The target is a winged helix-turn-helix domain-containing protein from Pseudomonadota, and the sequence used may be one domain of it. Folds of this type are best known for binding DNA.

Target sequence: MPNASYQPSMALREHMLNGERVSLLEAMLLFGVQNPNAEFDRIKKDGFLIKSDRVPMAKILRRINEYAVCKPPEQLPIREIQMTEYWISR

The binder is a 67-residue minibinder that meets the target mainly through three helices.

Starting binder sequence: GLSREEAAIRYRIAFIERLGVPELEELLAADLPGQSPERIAEIARSILEWLRKDAFERLVEAARRLR

Co-folded model of the target and the binder:
Amino acid sequence: MPNASYQPSMALREHMLNGERVSLLEAMLLFGVQNPNAEFDRIKKDGFLIKSDRVPMAKILRRINEYAVCKPPEQLPIREIQMTEYWISR
Amino acid sequence: GLSREEAAIRYRIAFIERLGVPELEELLAADLPGQSPERIAEIARSILEWLRKDAFERLVEAARRLR
Repeated sequence: MPNASYQPSMALREHMLNGERVSLLEAMLLFGVQNPNAEFDRIKKDGFLIKSDRVPMAKILRRINEYAVCKPPEQLPIREIQMTEYWISR
Repeated sequence: GLSREEAAIRYRIAFIERLGVPELEELLAADLPGQSPERIAEIARSILEWLRKDAFERLVEAARRLR
């Protein structure tokens, strides 16, 4: 249940409306969104176009690092694992 | 009351603290359809370990900077 002063799915939407790309992992870890795909569906219903691309996990972790300044996990083959990033197309 | 920034930080901290392997597995299974369940669980455990050892405090700080 969202806190009265913080709503995770709205924060995620605002981030994407500012032109930022996001993965499911980032939605969860940076915003606390439990079901990011449900928010993407709501964005589409509101008339926006969601685009996506497959990218290495390393790209996603590099983007998280821009905010968190943390080392990537050393035990994962982050250059080989492909994940999806999403964005709102203009 | 709490500021929006403090409320967001508290929510994100609580979310990460509750986060476990099953939640990560479900998310990863949706994004990694070509991977076996065993491999997905391994990736989820590795991410959770990374969160707990290296990333948690830094993600909390990142939450302060996201709007």

The site is broad and mostly greasy. On the target, it takes in the N-terminal stretch around Tyr6, the helix from Leu24 to Phe31 with the loop just after it, the loop from Ala68 to Pro77, and strand residues around Arg54 and Thr84. The binder's helix 1 lay against the N-terminal stretch and the Gly32 loop, helix 2 reached Leu24 and the strands, and helix 3 ran along the Ala68 to Pro77 loop. Everything here, structures and outcomes alike, is a computer prediction scored from modelled interfaces; nothing was measured in a lab.

Each step changed two binder residues in the best design so far, called the reference. A pair that did better became the new reference; otherwise the old one stayed.

## Step 1: F15V + A55Y

Phe15, on helix 1, packed against the target's Met28, Gly32, Val33 and Gln34. Ala55, on helix 3, touched Cys70. The two substitutions shrank the first side chain and greatly enlarged the second.

Predicted affinity was about level, so the reference stayed as it was. Val15 kept Met28 and Gly32 but lost Val33 and Gln34, while Tyr55 reached Ile64, Ala68 and Cys70 and hydrogen-bonded to the backbone of Ile64. The new tyrosine contacts may have offset the smaller residue at 15.

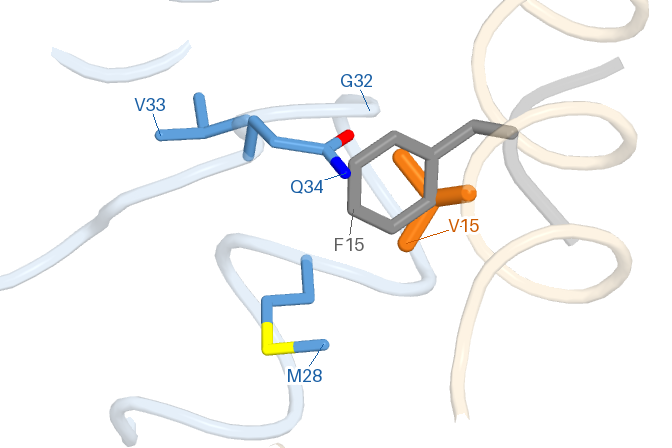
F15V in close-up, with the old side chain in gray, the new one in orange and the target's Met28, Gly32, Val33 and Gln34 in blue. The close-ups each come from a single predicted structure, whose polar contacts are dashed; the text follows the consensus of the predictions, so the two can differ.

## Step 2: F15V + I47F

Here F15V came with a different partner. Ile47, in the middle of helix 3, packed on the target's Leu25, and phenylalanine is larger and aromatic.

Predicted binding was weaker, and the reference was kept. Phe47 did gain contacts, touching Leu25, Leu29 and Leu76, but Val15 was left with only Gly32. The lost packing at 15 may have outweighed the gain at 47, though the pair cannot separate them.

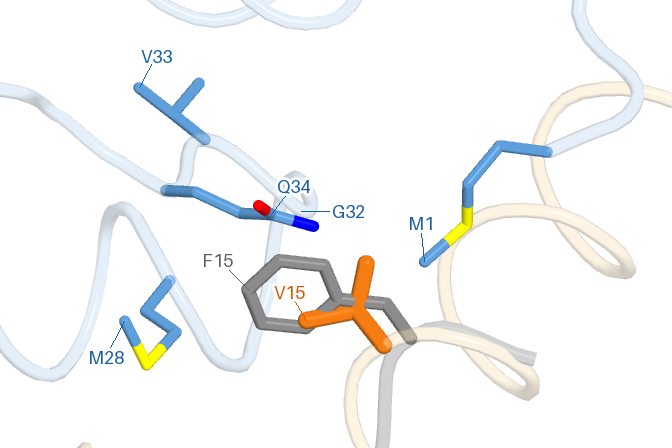
F15V in the I47F pairing, shown with the target's Met1, Met28, Gly32, Val33 and Gln34.

## Step 3: I43V + R58T

Both positions sit on helix 3. Ile43 packed on the target's Leu76 and Ile81. Arg58 lay over Ala68 and Cys70 and hydrogen-bonded to the backbone of Val69.

Predicted affinity rose, and this pair became the new reference. It did so with fewer direct contacts: Val43 kept only Leu76, and Thr58 only Ala68. Perhaps a long charged side chain was a poor match for this largely nonpolar patch, but the contacts alone do not explain the gain.

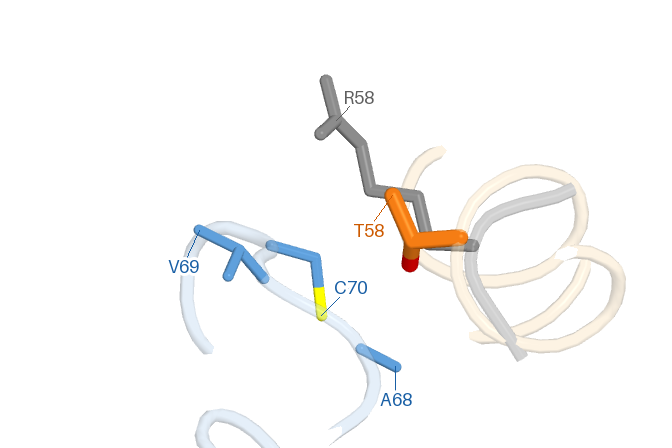
R58T beside the target's Ala68, Val69 and Cys70.

## Step 4: Y11A + S46A

Tyr11, on helix 1, packed on the target's Tyr6, Pro8 and Gly32. Ser46, on helix 3, sat against Leu76. Alanine took the place of both.

Predicted binding became much weaker, so the reference did not change. Ala11 held on to Tyr6 alone, while Ala46 still touched Leu76 and added Gln75. The likelier cause is the loss of the large aromatic ring at 11, since little was lost at 46.

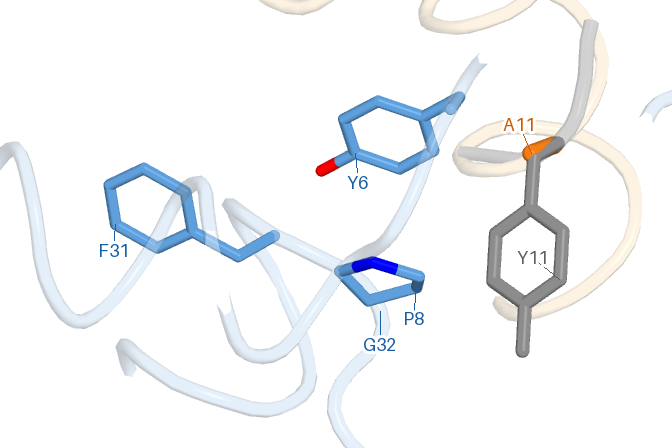
Y11A near the target's Tyr6, Pro8, Phe31 and Gly32.

## Step 5: L32N + T58R

Leu32, in the loop after helix 2, made only light contact with the target's Ile81, Gln82 and Met83. Thr58 packed on Ala68, and T58R put back the arginine that step 3 had removed.

A large drop in predicted affinity followed, and the reference held. Asn32 packed on Ile81 and Gln82 and hydrogen-bonded to the backbone of Gln82; Arg58 touched Val69 and Cys70. Elsewhere, the binder's Arg12 lost Tyr6 and Phe31, and Leu19 lost Met28. Those losses may matter more than the new polar contact, but neither substitution can be singled out.

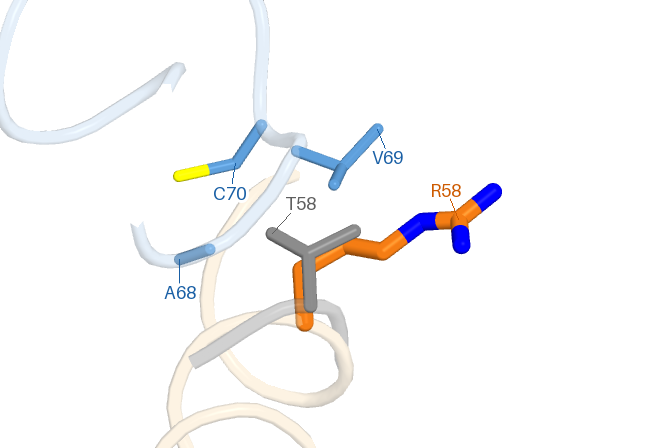
T58R beside the target's Ala68, Val69 and Cys70.

## Step 6: F15V + L28F

F15V returned, now on the newer reference, where Phe15 packed on the target's Met28, Gly32 and Gln34. Leu28, on helix 2, only grazed Met83.

The pair was predicted to bind far more weakly and was dropped. Val15 made only slight contact with Met28 and Gly32, whereas Phe28 packed more firmly on Met83. A bigger ring at 28 apparently did not make up for a smaller side chain at 15.

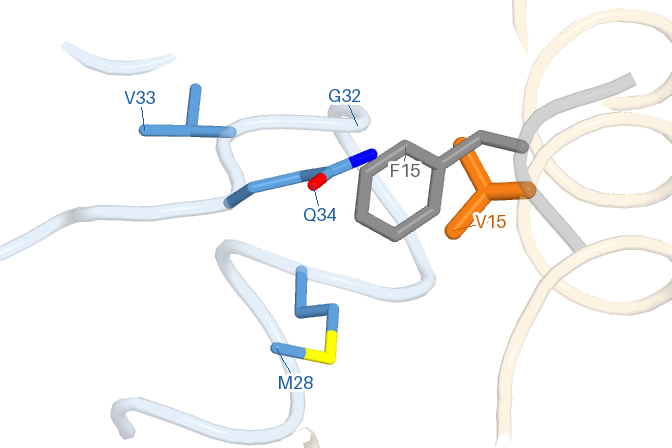
F15V in the L28F pairing, with the target's Met28, Gly32, Val33 and Gln34.

## Step 7: L24W + L51T

Leu24, on helix 2, lightly touched the target's Leu25 and Met28. Leu51, on helix 3, lightly touched Leu29. One substitution brought in a bulky aromatic, the other a small, more polar residue.

Predicted affinity fell sharply, leaving the reference in place. Trp24 packed on Leu25 and Leu29, and Thr51 still only brushed Leu29. Since the contacts did not shrink, they do not account for the fall; tryptophan's bulk may have been hard to accommodate.

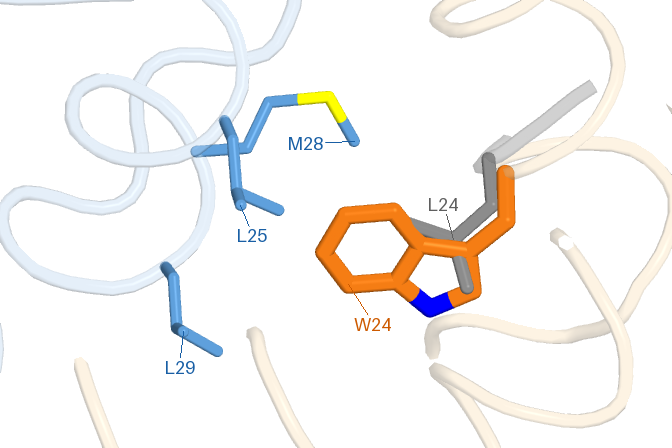
L24W next to the target's Leu25, Met28 and Leu29.

## Step 8: Q35E + L51I

Gln35, in the loop before helix 3, had no steady contact with the target. Leu51 again made its light contact with Leu29, this time giving way to isoleucine, a side chain of the same size but different shape.

Predicted binding was stronger, and the pair was carried forward as the new reference. Ile51 packed properly on Leu29, and the binder's Thr58 gained a hydrogen bond to the backbone of Ala68. Better packing at 51 is a reasonable explanation, but Glu35 still touched nothing steadily, so its share is unknown.

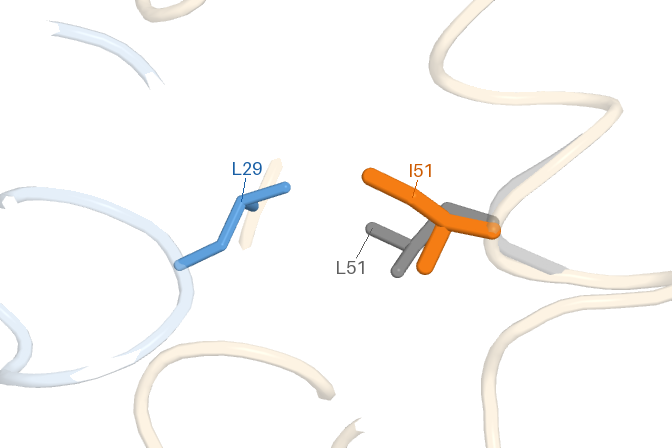
L51I against the target's Leu29.

## Step 9: I16W + L24V

Ile16, on helix 1, lightly touched the target's Leu29. Leu24 had its slight contacts with Leu25 and Met28, and this time it was trimmed to valine.

The result was a much weaker predicted interaction, with no change of reference. Trp16 packed on Leu29 and hydrogen-bonded to its backbone, but Val24 kept only a faint touch on Met28. The binder's Arg4, Arg12 and Asp54 also lost their contacts with Tyr6, Phe31 and Lys71. Tryptophan's bulk may have disturbed the fit, although the pair leaves that open.

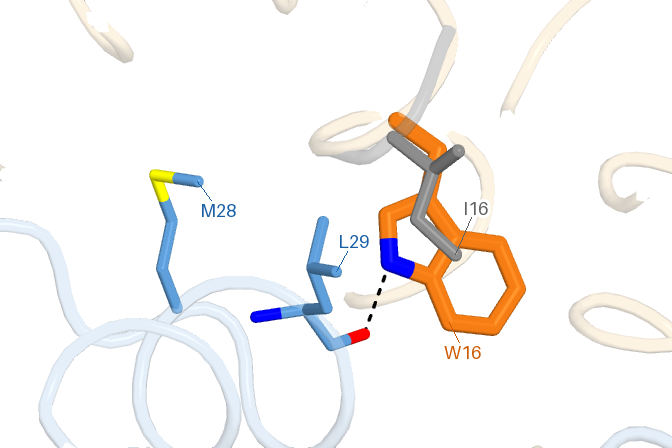
I16W beside the target's Met28 and Leu29.

## Step 10: E35Q + W50Y

E35Q reversed one of the changes from step 8, at a position without steady contact. Trp50, on helix 3, packed on the target's Leu61, Cys70, Pro72 and Pro73 and hydrogen-bonded to the backbone of Lys71.

Predicted affinity dropped heavily, and the reference stood. Tyr50 kept the two prolines but lost Leu61, Cys70 and the hydrogen bond. Although still aromatic, tyrosine is smaller than tryptophan and may not fill the same space.

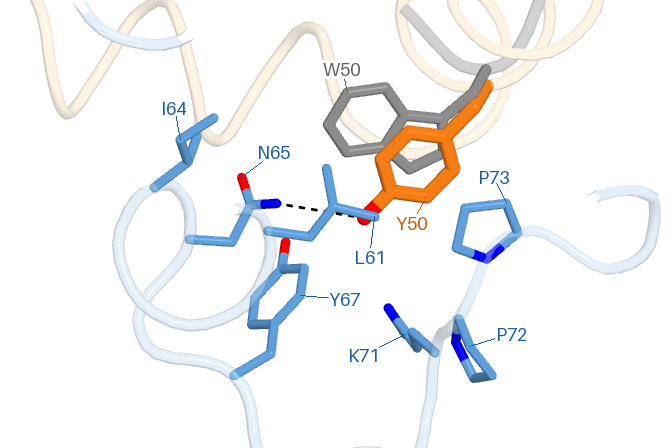
W50Y with the target's Leu61, Ile64, Asn65, Tyr67, Lys71, Pro72 and Pro73.

## Step 11: R4L + Y11Q

Arg4, near the start of helix 1, packed on the target's Tyr6. In this reference Tyr11 had a wide footprint: Met1, Pro2, Tyr6, Pro8 and Gly32.

Binding was predicted to be far weaker, so neither substitution was kept. Leu4 moved its contact to the target's Ala4. Gln11 hydrogen-bonded to the backbone of Tyr6 and still packed on that residue, but its other contacts vanished. A polar, flexible glutamine is probably a poor replacement for an aromatic ring among prolines.

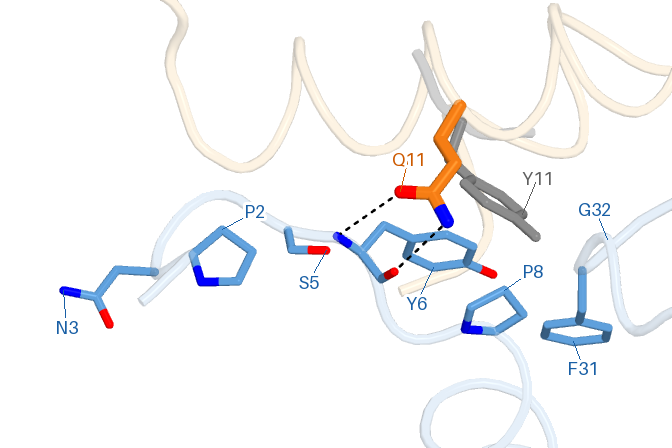
Y11Q among the target's Pro2, Asn3, Ser5, Tyr6, Pro8, Phe31 and Gly32.

## Step 12: Y11A + F15A

This step cut back both helix 1 aromatics together: Tyr11, with the broad contacts just described, and Phe15, on the target's Met28, Gly32 and Gln34.

Predicted affinity fell by a large margin, and the reference remained. Ala11 touched only Tyr6, and Ala15 only Gly32. Methyl-sized side chains likely left much of this greasy surface uncovered.

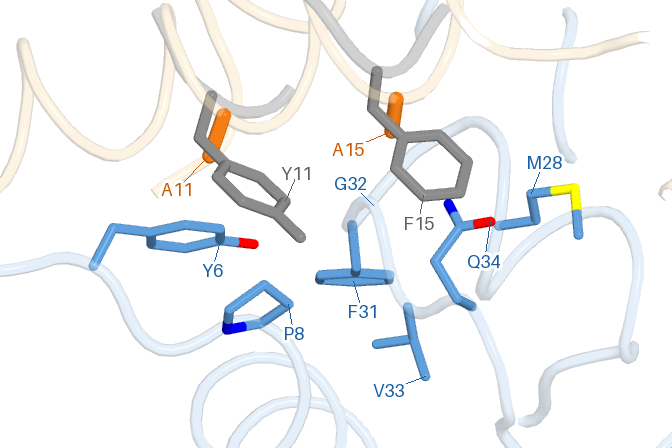
Y11A and F15A with the target's Tyr6, Pro8, Met28, Phe31, Gly32, Val33 and Gln34.

## Step 13: I47R + T58W

Ile47 made light contact with the target's Leu25, Met57 and Leu76. Thr58 packed on Ala68 and Cys70 and hydrogen-bonded to the backbone of Ala68. Arginine and tryptophan are both much larger.

Predicted binding was far weaker, and the reference was retained. The model gave no reliable placement for the variant, so its contacts cannot be compared. A charge at 47, facing leucines and a methionine, is one plausible problem.

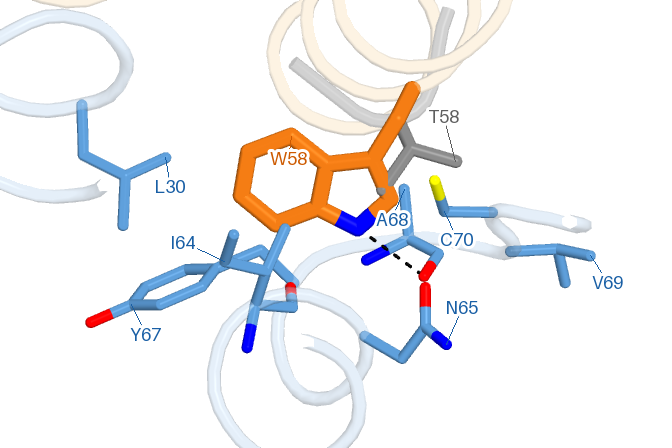
T58W near the target's Leu30, Ile64, Asn65, Tyr67, Ala68, Val69 and Cys70.

## Step 14: A7T + F15H

Ala7, on helix 1, touched the target's Asn3. Phe15 had its usual place on Met28, Gly32 and Gln34, and histidine kept a ring there but made it smaller and more polar.

Much weaker binding was predicted, with the reference unchanged. Thr7 shifted to Ser5 and Tyr6. His15 hydrogen-bonded to the backbone of Met28 but packed only on Gly32. That hydrogen bond may not have repaid the lost greasy packing.

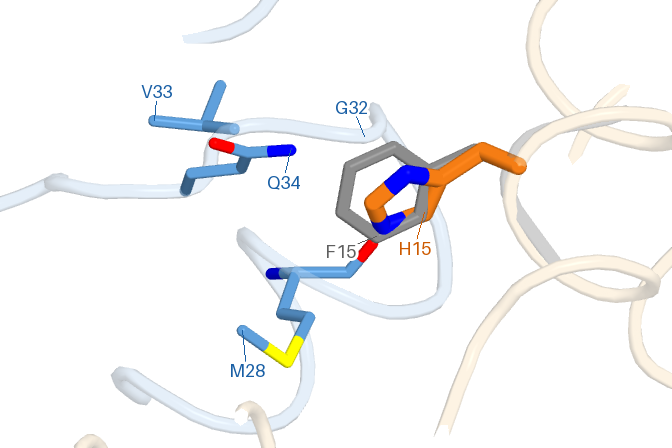
F15H with the target's Met28, Gly32, Val33 and Gln34.

## Step 15: D31I + P33Y

Asp31, at the end of helix 2, was the most polar anchor in the interface. It formed a salt bridge with the target's Arg54, hydrogen-bonded to Thr84 and its backbone, and packed on Leu24 and Met83; its own backbone also hydrogen-bonded to Arg54. Pro33 barely met Arg54.

Predicted affinity collapsed, and the reference was left alone. No dependable pose emerged. Isoleucine cannot form a salt bridge, which may well be the main loss.

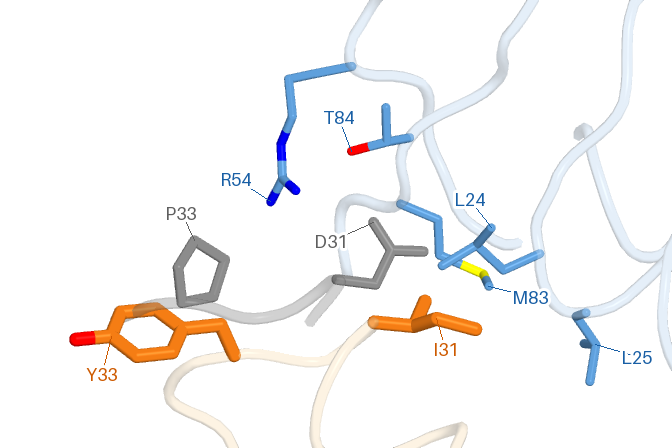
D31I and P33Y around the target's Leu24, Leu25, Arg54, Met83 and Thr84.

## Step 16: D31Y + W50D

Asp31 was changed again, this time to tyrosine. Trp50, with its packing on Leu61, Cys70, Pro72 and Pro73 and its hydrogen bond to the Lys71 backbone, became aspartate.

Once more the predicted binding was much weaker, and the reference survived. The variant's pose was too uncertain to read contacts from. The pair removed a negative charge facing Arg54 and placed one in a mostly nonpolar pocket, a poor exchange on charge alone.

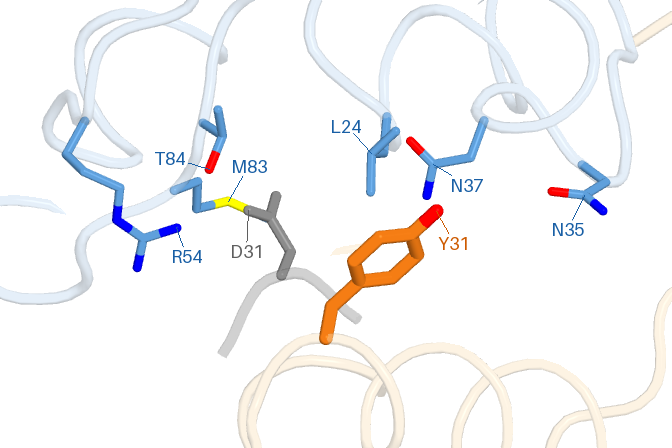
D31Y, with the variant laid onto the reference's pose, near the target's Leu24, Asn35, Asn37, Arg54, Met83 and Thr84.

## Step 17: F15V + D54E

F15V appeared again, beside a conservative change on helix 3: Asp54 packed on the target's Lys71, and glutamate keeps the charge on a longer side chain.

Predicted affinity was far lower, so the reference stayed. Val15 kept Met28, Gly32 and Gln34, and Glu54 kept Lys71. The binder's Arg12, however, lost its packing and hydrogen bond with Tyr6, and Tyr11 lost Gly32. The direct contacts do not explain so large a fall.

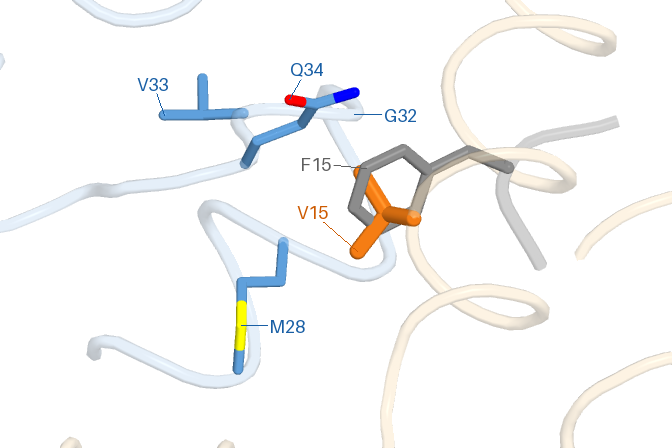
F15V in the D54E pairing, with the target's Met28, Gly32, Val33 and Gln34.

## The final design

The best design was the reference set in step 8, carrying I43V, R58T, Q35E and L51I. Its predicted binding was far stronger than the starting design's, and its interface was modelled with confidence.

Final binder sequence: GLSREEAAIRYRIAFIERLGVPELEELLAADLPGESPERIAEVARSILEWIRKDAFETLVEAARRLR

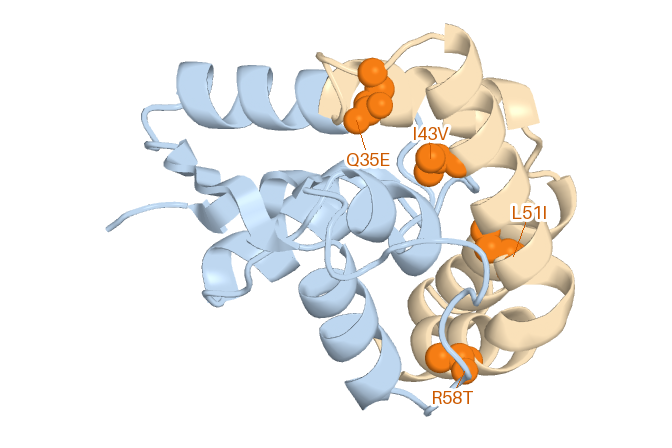
The whole final complex, with the target in pale blue, the binder in pale orange and the side chains that differ from the start as orange spheres.

## What this target wants from a binder

The predictions favor large aromatics at three places. Tyr11 covers the target's N-terminal stretch, and alanine or glutamine there always came with a large predicted loss. Trp50 fills the pocket around Leu61, Cys70 and the prolines; tyrosine and aspartate both accompanied big falls. Phe15 suits Met28 and the Gly32 loop, though less strictly: valine was neutral once, beside A55Y, and worse in its other pairings.

They also favor an acid at 31, facing Arg54 and Thr84. Along helix 3, they favor compact side chains: valine at 43, isoleucine at 51 and threonine at 58, where arginine and tryptophan did worse in later pairs. Ile47 and Leu24 are best left alone on this evidence.

What to avoid is shrinking the aromatics, putting charge into greasy pockets, and trusting a new hydrogen bond to pay for lost packing. Every step changed two residues, so these lessons describe pairs more surely than single positions, and the value of Glu35 remains open.